An arginine on a loop between two strands, flanked by a glycine and a histidine, marks the site on the target, a thioesterase domain-containing protein from an Acidobacteriota bacterium. All structures and binding outcomes here come from computed models, not from measurement.

Target sequence: MSMERTPTSPTPYSAHLGIEIVETGDGTALLRLPLLEHICNRRGVVHGGALASLLDSALGTAVISSIDHEEWCGTLQLSVQYNDPARRGPLVGVGRVVRRGRHVAFAEGEVTDGEGQIVARAHGTWVIWPGHPDGEATSS

Starting minibinder, 68 residues: HLENLRVRVEVERMDNGHIVIEIIVEDEDGREVVDIDITPWGTAITFLDEDGNPATVIPIPALNPPRQ

Predicted structure:
Amino acid sequence: MSMERTPTSPTPYSAHLGIEIVETGDGTALLRLPLLEHICNRRGVVHGGALASLLDSALGTAVISSIDHEEWCGTLQLSVQYNDPARRGPLVGVGRVVRRGRHVAFAEGEVTDGEGQIVARAHGTWVIWPGHPDGEATSS
Amino acid sequence: HLENLRVRVEVERMDNGHIVIEIIVEDEDGREVVDIDITPWGTAITFLDEDGNPATVIPIPALNPPRQ
């Protein structure tokens, strides 16, 4: 990744959850999600939906880092395996592109908790469009 | 009526040793109309519109994809 492609701010949904982009480039991404009460169930275990959201963001950001500046992408399929309960933060999500086709990308990744335990893994498929339909809509 | 569609198959062995296959269906003008990616991480069938943009994409996830 070049100096001109700085990480963008997370989307409104990701920002609302507390997801932060730490590093991205060359088909990879590292994201962080502090463990706060709003992403947990009543027993203090991170909700599976929050783990899925972090993974979708991590894998999607990795895909974005591997496509041309004028291209954009969207999630078609995300499959998540929940390996262990997550009880300690921060959560760290890592995504990586494993294959780029002409119109899709395949990506994988995992989430570790604050003790370094892998708590979830994911893989999925992203569609890639050759032109950004309306860049001004997301900037306003 | 049948159209003169052409099919190309591209096969690649990736650096990690895995085989990936791409099947490209083209119309008489050489424009891509269907693209199929077959990989150990999943399969995707992409149908393209007249402008060459993905119109419909059917993902078929792998149940046990390899880890990189």

Below, residues numbered up to 68 are the binder's, and all higher numbers are the target's. The loop arginine is R102, which initially forms salt bridges with E10, E22 and D35. The binder also covers neighbouring strands bearing R99, V104, F106, L76 and V127.

Step 1 is E22→D, on the binder's second strand, where the glutamate lies against R102 and pairs with its charge. The mutation seems neutral for predicted binding, and the starting design remains the running best. Aspartate keeps both interactions, suggesting that a shorter acid can still reach the arginine.

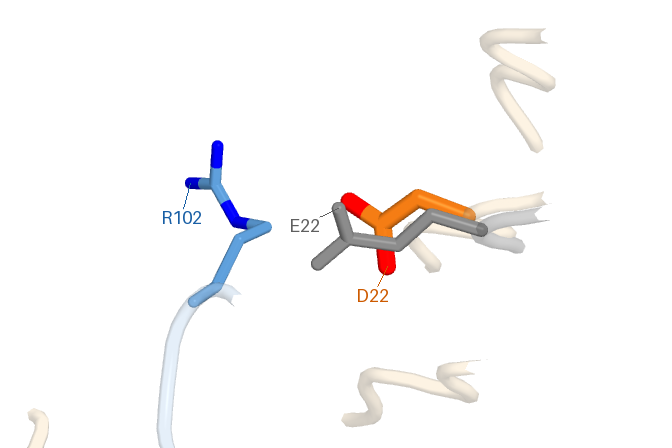
E22→D beside R102, with the old side chain in gray, the new one in orange and the target in blue. Throughout, dashed lines are the polar contacts of just the one model drawn; the discussion ignores those that don't recur across predictions.

Step 2 is L63→E, at a loop leucine with no stable target contact. This variant is predicted to bind better and becomes the running best. The glutamate makes no stable contact either, while A44 gains F106, Q68 gains R96 and P59 loses T125. The contacts offer no clear explanation, though added negative charge may suit this arginine-rich site.

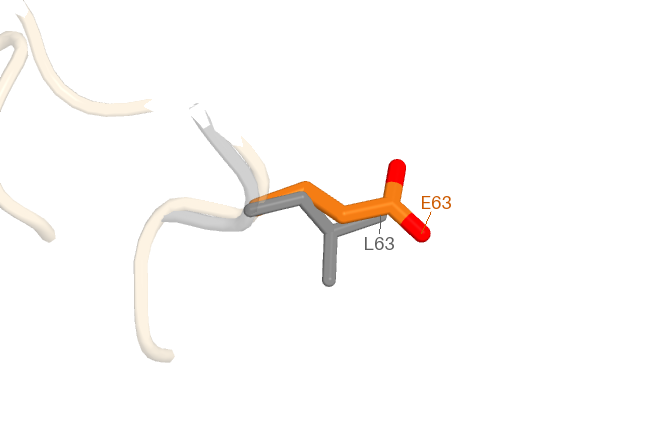
L63→E, with no target residue near enough to be drawn.

Step 3 examines D37→E on the third strand, where the aspartate rests on V104 and F106. Predicted binding is essentially unaffected, and the mutation is set aside. The longer acid leaves those residues for a salt bridge with R99, a trade that may roughly cancel out.

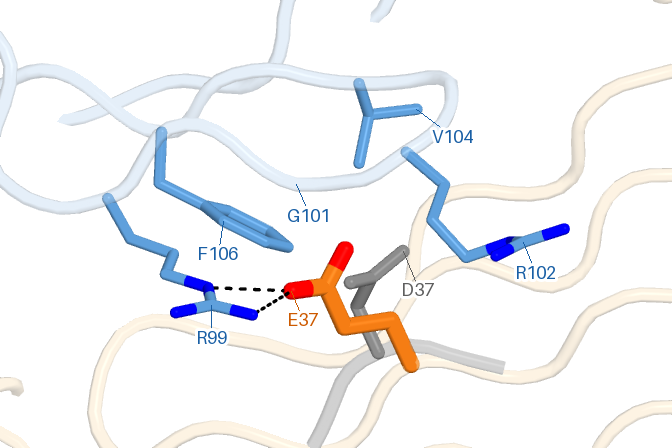
D37→E with R99, G101, R102, V104 and F106.

Step 4 is E22→M + D35→Y + A44→E. E22 pairs with R102, D35 lies against R102 and H103, and A44, on the fourth strand, sits on V104 and F106. The variant is expected to bind far worse and is discarded. M22 only grazes R99, Y35 retains the aspartate's neighbours, and E44 touches H103 and V104, hydrogen-bonding to the latter's backbone. Removing acids near R102 and placing a charge by a hydrophobic patch are both plausible costs.

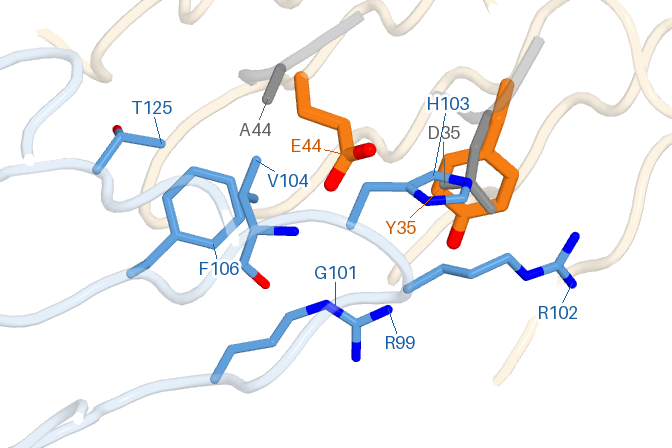
A44→E and D35→Y with R102, H103, V104 and F106.

Step 5 is G42→M + N53→L + Q68→T. G42 only brushes F106, N53 rests on P130, and the terminal Q68 contacts R96, V98 and E108. The modelled binder engages the target much less tightly than the running best, which stands. M42 reaches Q77, F106 and G124, L53 stays on P130, and T68 hydrogen-bonds to E108 and keeps V98 but loses R96. P61 also leaves Q77, so the methionine may be wedging the surfaces apart, although its effect is not isolated.

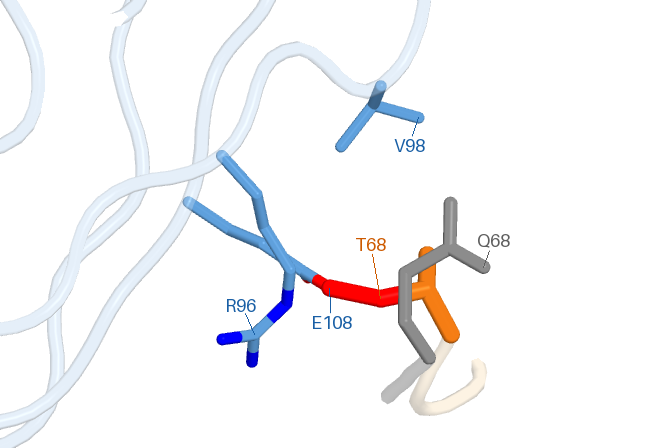
Q68→T with R96, V98 and E108.

Step 6 is A44→L + L48→F + R67→I. A44 sits on V104 and F106, L48 on H103, and R67 against the like-charged R121. The combination seems to hurt predicted binding severely and is rejected. No reliable complex emerges, so new contacts cannot be read. One possibility is that leucine overfills the space at position 44.

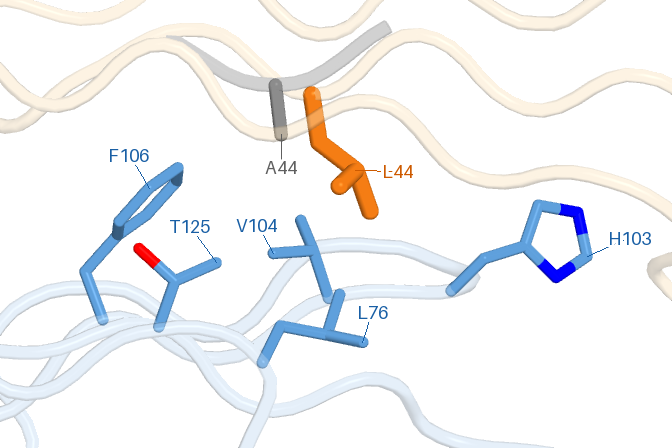
A44→L with L76, H103, V104, F106 and T125.

Step 7 is T46→V, at a fourth-strand threonine touching H103. The prediction shows no real gain or loss, and the running best is unchanged. Valine has nearly the same shape and keeps the contact, suggesting that the hydroxyl contributes little.

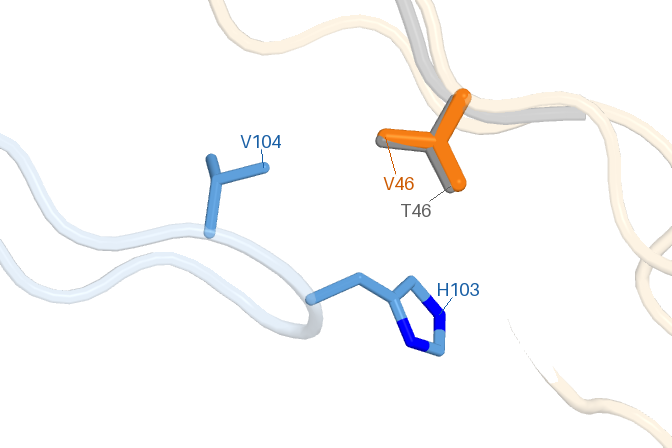
T46→V with H103 and V104.

Step 8 examines E22→Q + E32→D + N53→F. E22 pairs with R102, the loop residue E32 touches and hydrogen-bonds to H103, and N53 meets P130. Predicted binding is diminished, and the mutations are dropped. Q22 stays against R102 without a salt bridge, D32 exchanges H103 for a salt bridge to R102, and F53 remains on P130. The lost charge at 22 or shorter reach at 32 could be responsible.

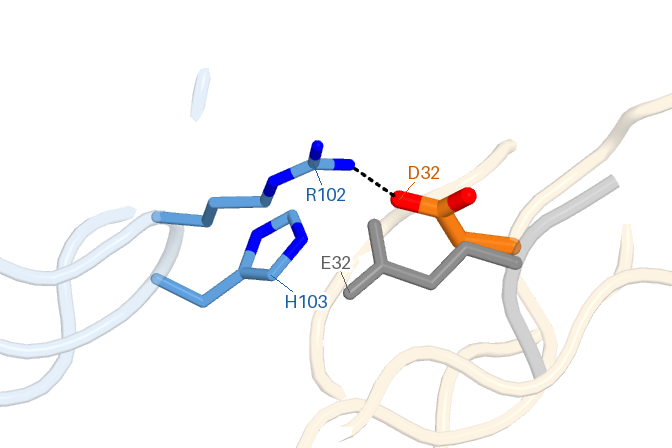
E32→D with R102 and H103.

Step 9 is E22→D + D37→E + T46→V, at residues that respectively contact R102, the V104 and F106 pair, and H103. The variant is expected to bind better, and all three mutations join L63→E in the running best. E37 now lies along G101, R102 and V104 and hydrogen-bonds to the backbone of R102 and H103. D22 touches R102 without a salt bridge, E32 and D35 gain such bridges, V46 stays on H103, and M14 reaches R99. Each mutation was neutral when tried singly, so the gain may arise from their jointly settling the binder around the loop.

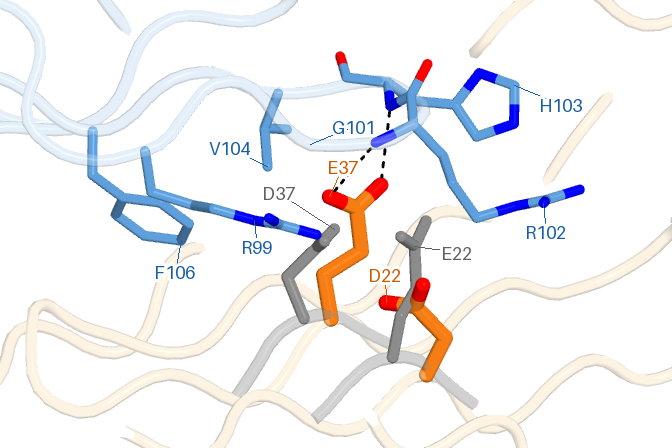
D37→E and E22→D with R99, G101, R102, H103, V104 and F106.

Step 10 is E32→D + L48→M + Q68→M. E32 now bridges to R102 and hydrogen-bonds to H103, L48 touches H103, and Q68 touches R96 and makes a backbone hydrogen bond with E108. This binder is predicted to hold the target less tightly than the running best and is not retained. M48 keeps H103, and M68 keeps the backbone bond while shifting from R96 to V98 and E108. D32 only skims R102, which suggests that aspartate is too short to serve both loop residues.

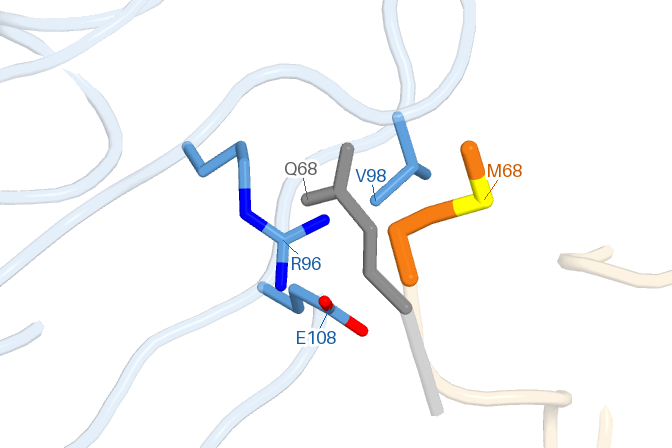
Q68→M with R96, V98 and E108.

Step 11 is P61→R, at a loop proline resting on Q77. The mutation seems to hurt predicted binding, so proline stays. Arginine still touches Q77, and the contacts do not account for the loss. A floppier loop, or added positive charge facing a basic site, might.

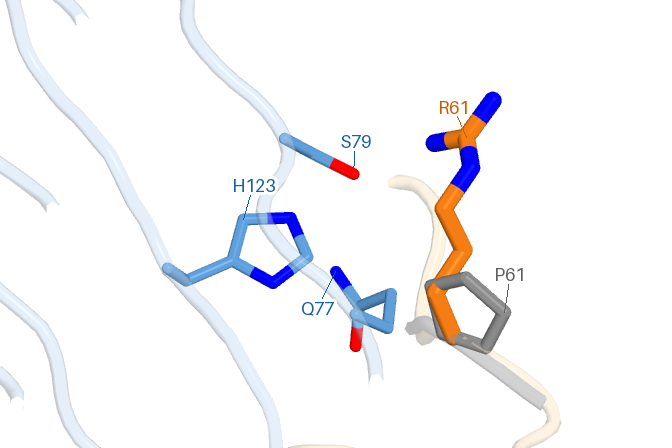
P61→R with Q77, S79 and H123.

Step 12 is V20→A, where the second-strand valine contacts R99. The model shows neither gain nor loss, and valine is retained. Alanine still reaches R99, and D22 and T39 gain contact with that arginine as W41 loses both it and F106. These shifts may offset one another.

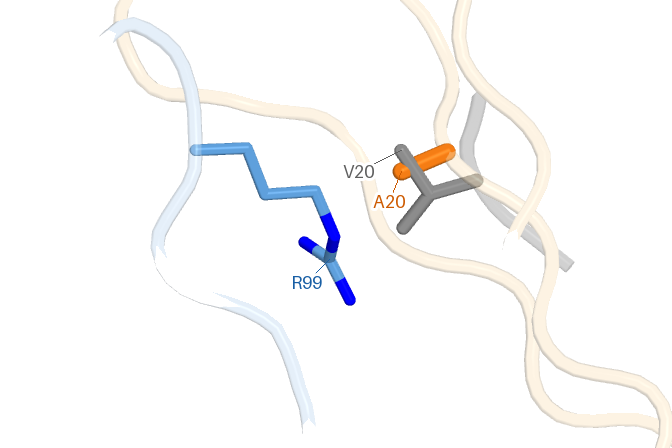
V20→A beside R99.

Step 13 examines E12→Y + V20→A + D51→N. E12, on the first strand, forms a salt bridge with R99, V20 touches the same arginine, and D51 has no lasting target contact. Predicted binding is about unchanged, as is the running best. Y12 only brushes R99, A20 keeps its contact, and N51 remains free. D22 picks up a salt bridge to R99, perhaps standing in for E12.

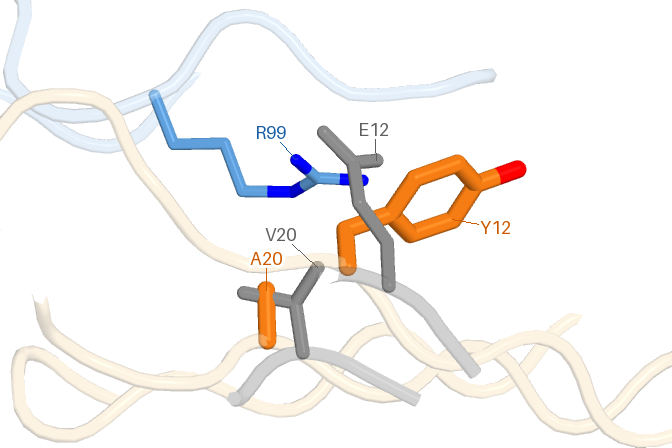
V20→A and E12→Y beside R99.

Step 14 is E32→D + A44→N + P59→K. E32 engages R102 and H103, A44 sits on V104, and P59, on the fifth strand, covers L76, Q77 and T125. The variant is expected to bind far worse and is discarded. The model finds no dependable binding arrangement. Larger polar side chains at 44 and 59 may fit poorly against these partly hydrophobic strands, but no single cause can be assigned.

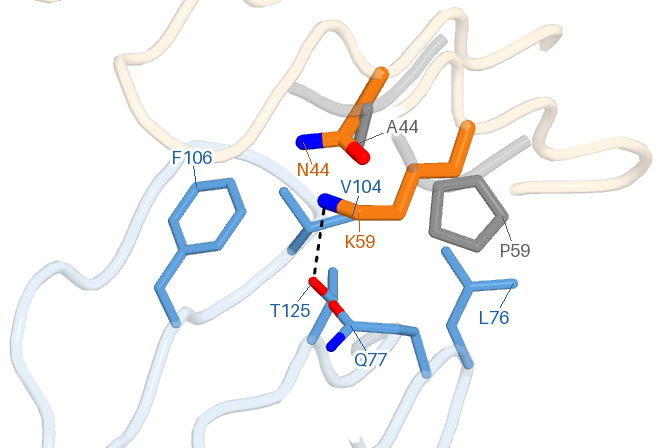
P59→K and A44→N with L76, Q77, V104, F106 and T125.

Step 15 is T39→Y + T43→W + Q68→E. T39 rests on F106, T43 only grazes it, and Q68 contacts R96 and E108. Modelled binding is much weaker than for the running best, which is kept. Y39 reaches R99 as well as F106, W43 adds no real contact, and E68 lets go of the target. A62 also loses its backbone hydrogen bond with H123. Repulsion from E108 may loosen the tail, and the aromatic rings may crowd the interface.

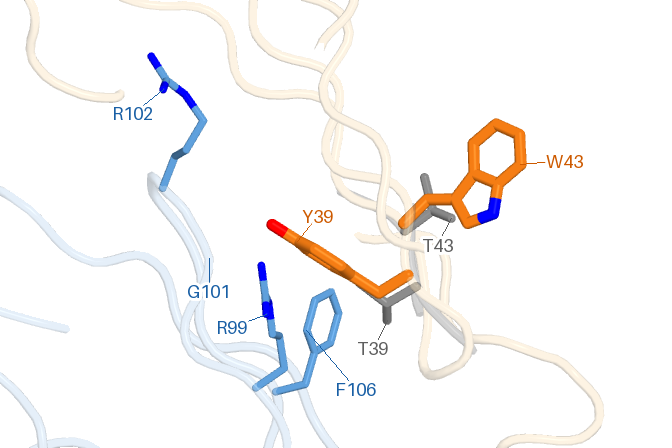
T39→Y and T43→W with R99, G101, R102 and F106.

Step 16 is M14→Y + T39→V + W41→V. M14 touches R99, T39 touches F106, and the loop residue W41 spans V98, R99 and F106. The set seems to damage predicted binding badly and is rejected. No trustworthy complex is obtained. Valine probably cannot cover the tryptophan's broad footprint, though the other mutations may contribute.

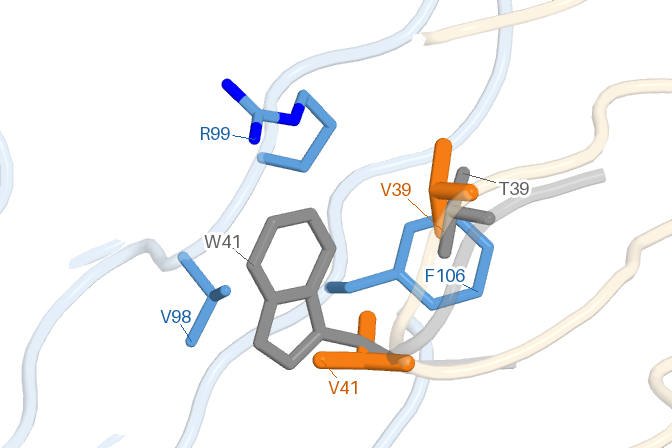
W41→V and T39→V with V98, R99 and F106.

Step 17 is V20→D + P54→I + P59→W. V20 touches R99, and P59 covers L76, Q77 and T125. The loop residue P54 lies against H103, V127 and W129, with a backbone hydrogen bond to W129. The variant is dropped, its predicted binding being far worse. Its placement on the target is too uncertain to interpret. Replacing the prolines could disturb both backbone shape and close fit, while aspartate at 20 is untested alone.

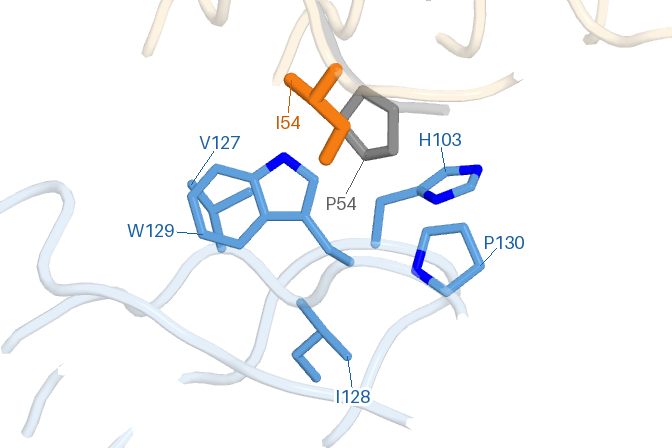
P54→I with H103, V127, I128, W129 and P130.

The best design overall is that of step 9, carrying E22→D + D37→E + T46→V + L63→E. It is predicted to bind far better than the starting design, with a confidently modelled interface.

Final sequence: HLENLRVRVEVERMDNGHIVIDIIVEDEDGREVVDIEITPWGTAIVFLDEDGNPATVIPIPAENPPRQ

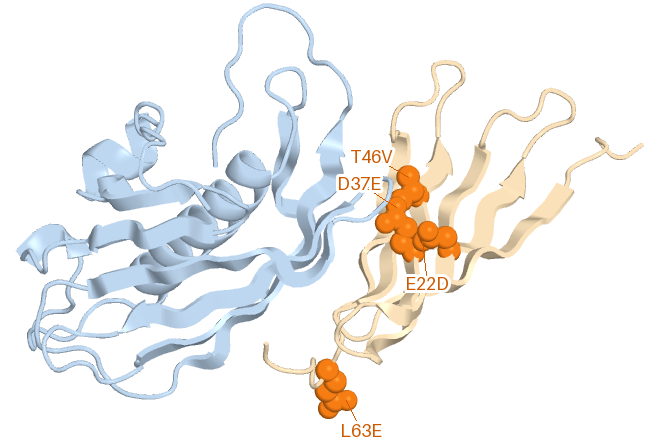
The final complex, with the target in pale blue, the binder in pale orange and side chains that differ from the start as orange spheres.

The predictions favor a binder that surrounds the target's R102 and H103 loop with acids: glutamate at 32 to reach both side chains, aspartate at 35, either acid at 22, and glutamate at 37, which in the right company bonds to the loop backbone. They also favor glutamate over leucine at 63, despite no direct contact. Around R99 there is more latitude, with alanine tolerated at 20 and the acid at 12 apparently replaceable.

Across the target's strands, the favored design keeps tryptophan at 41 over V98, R99 and F106, small residues at 39, 42 and 44, and prolines at 54, 59 and 61 along the surface running from W129 to Q77. Valine or threonine suits 46 against H103, and glutamine at 68 holds the tail near R96 and E108. The models argue against arginine at 61 and, less certainly because these mutations came only in groups, against bulk beside V104 and F106, removal of acids near R102, shortening E32, and replacing W41, P54 or P59.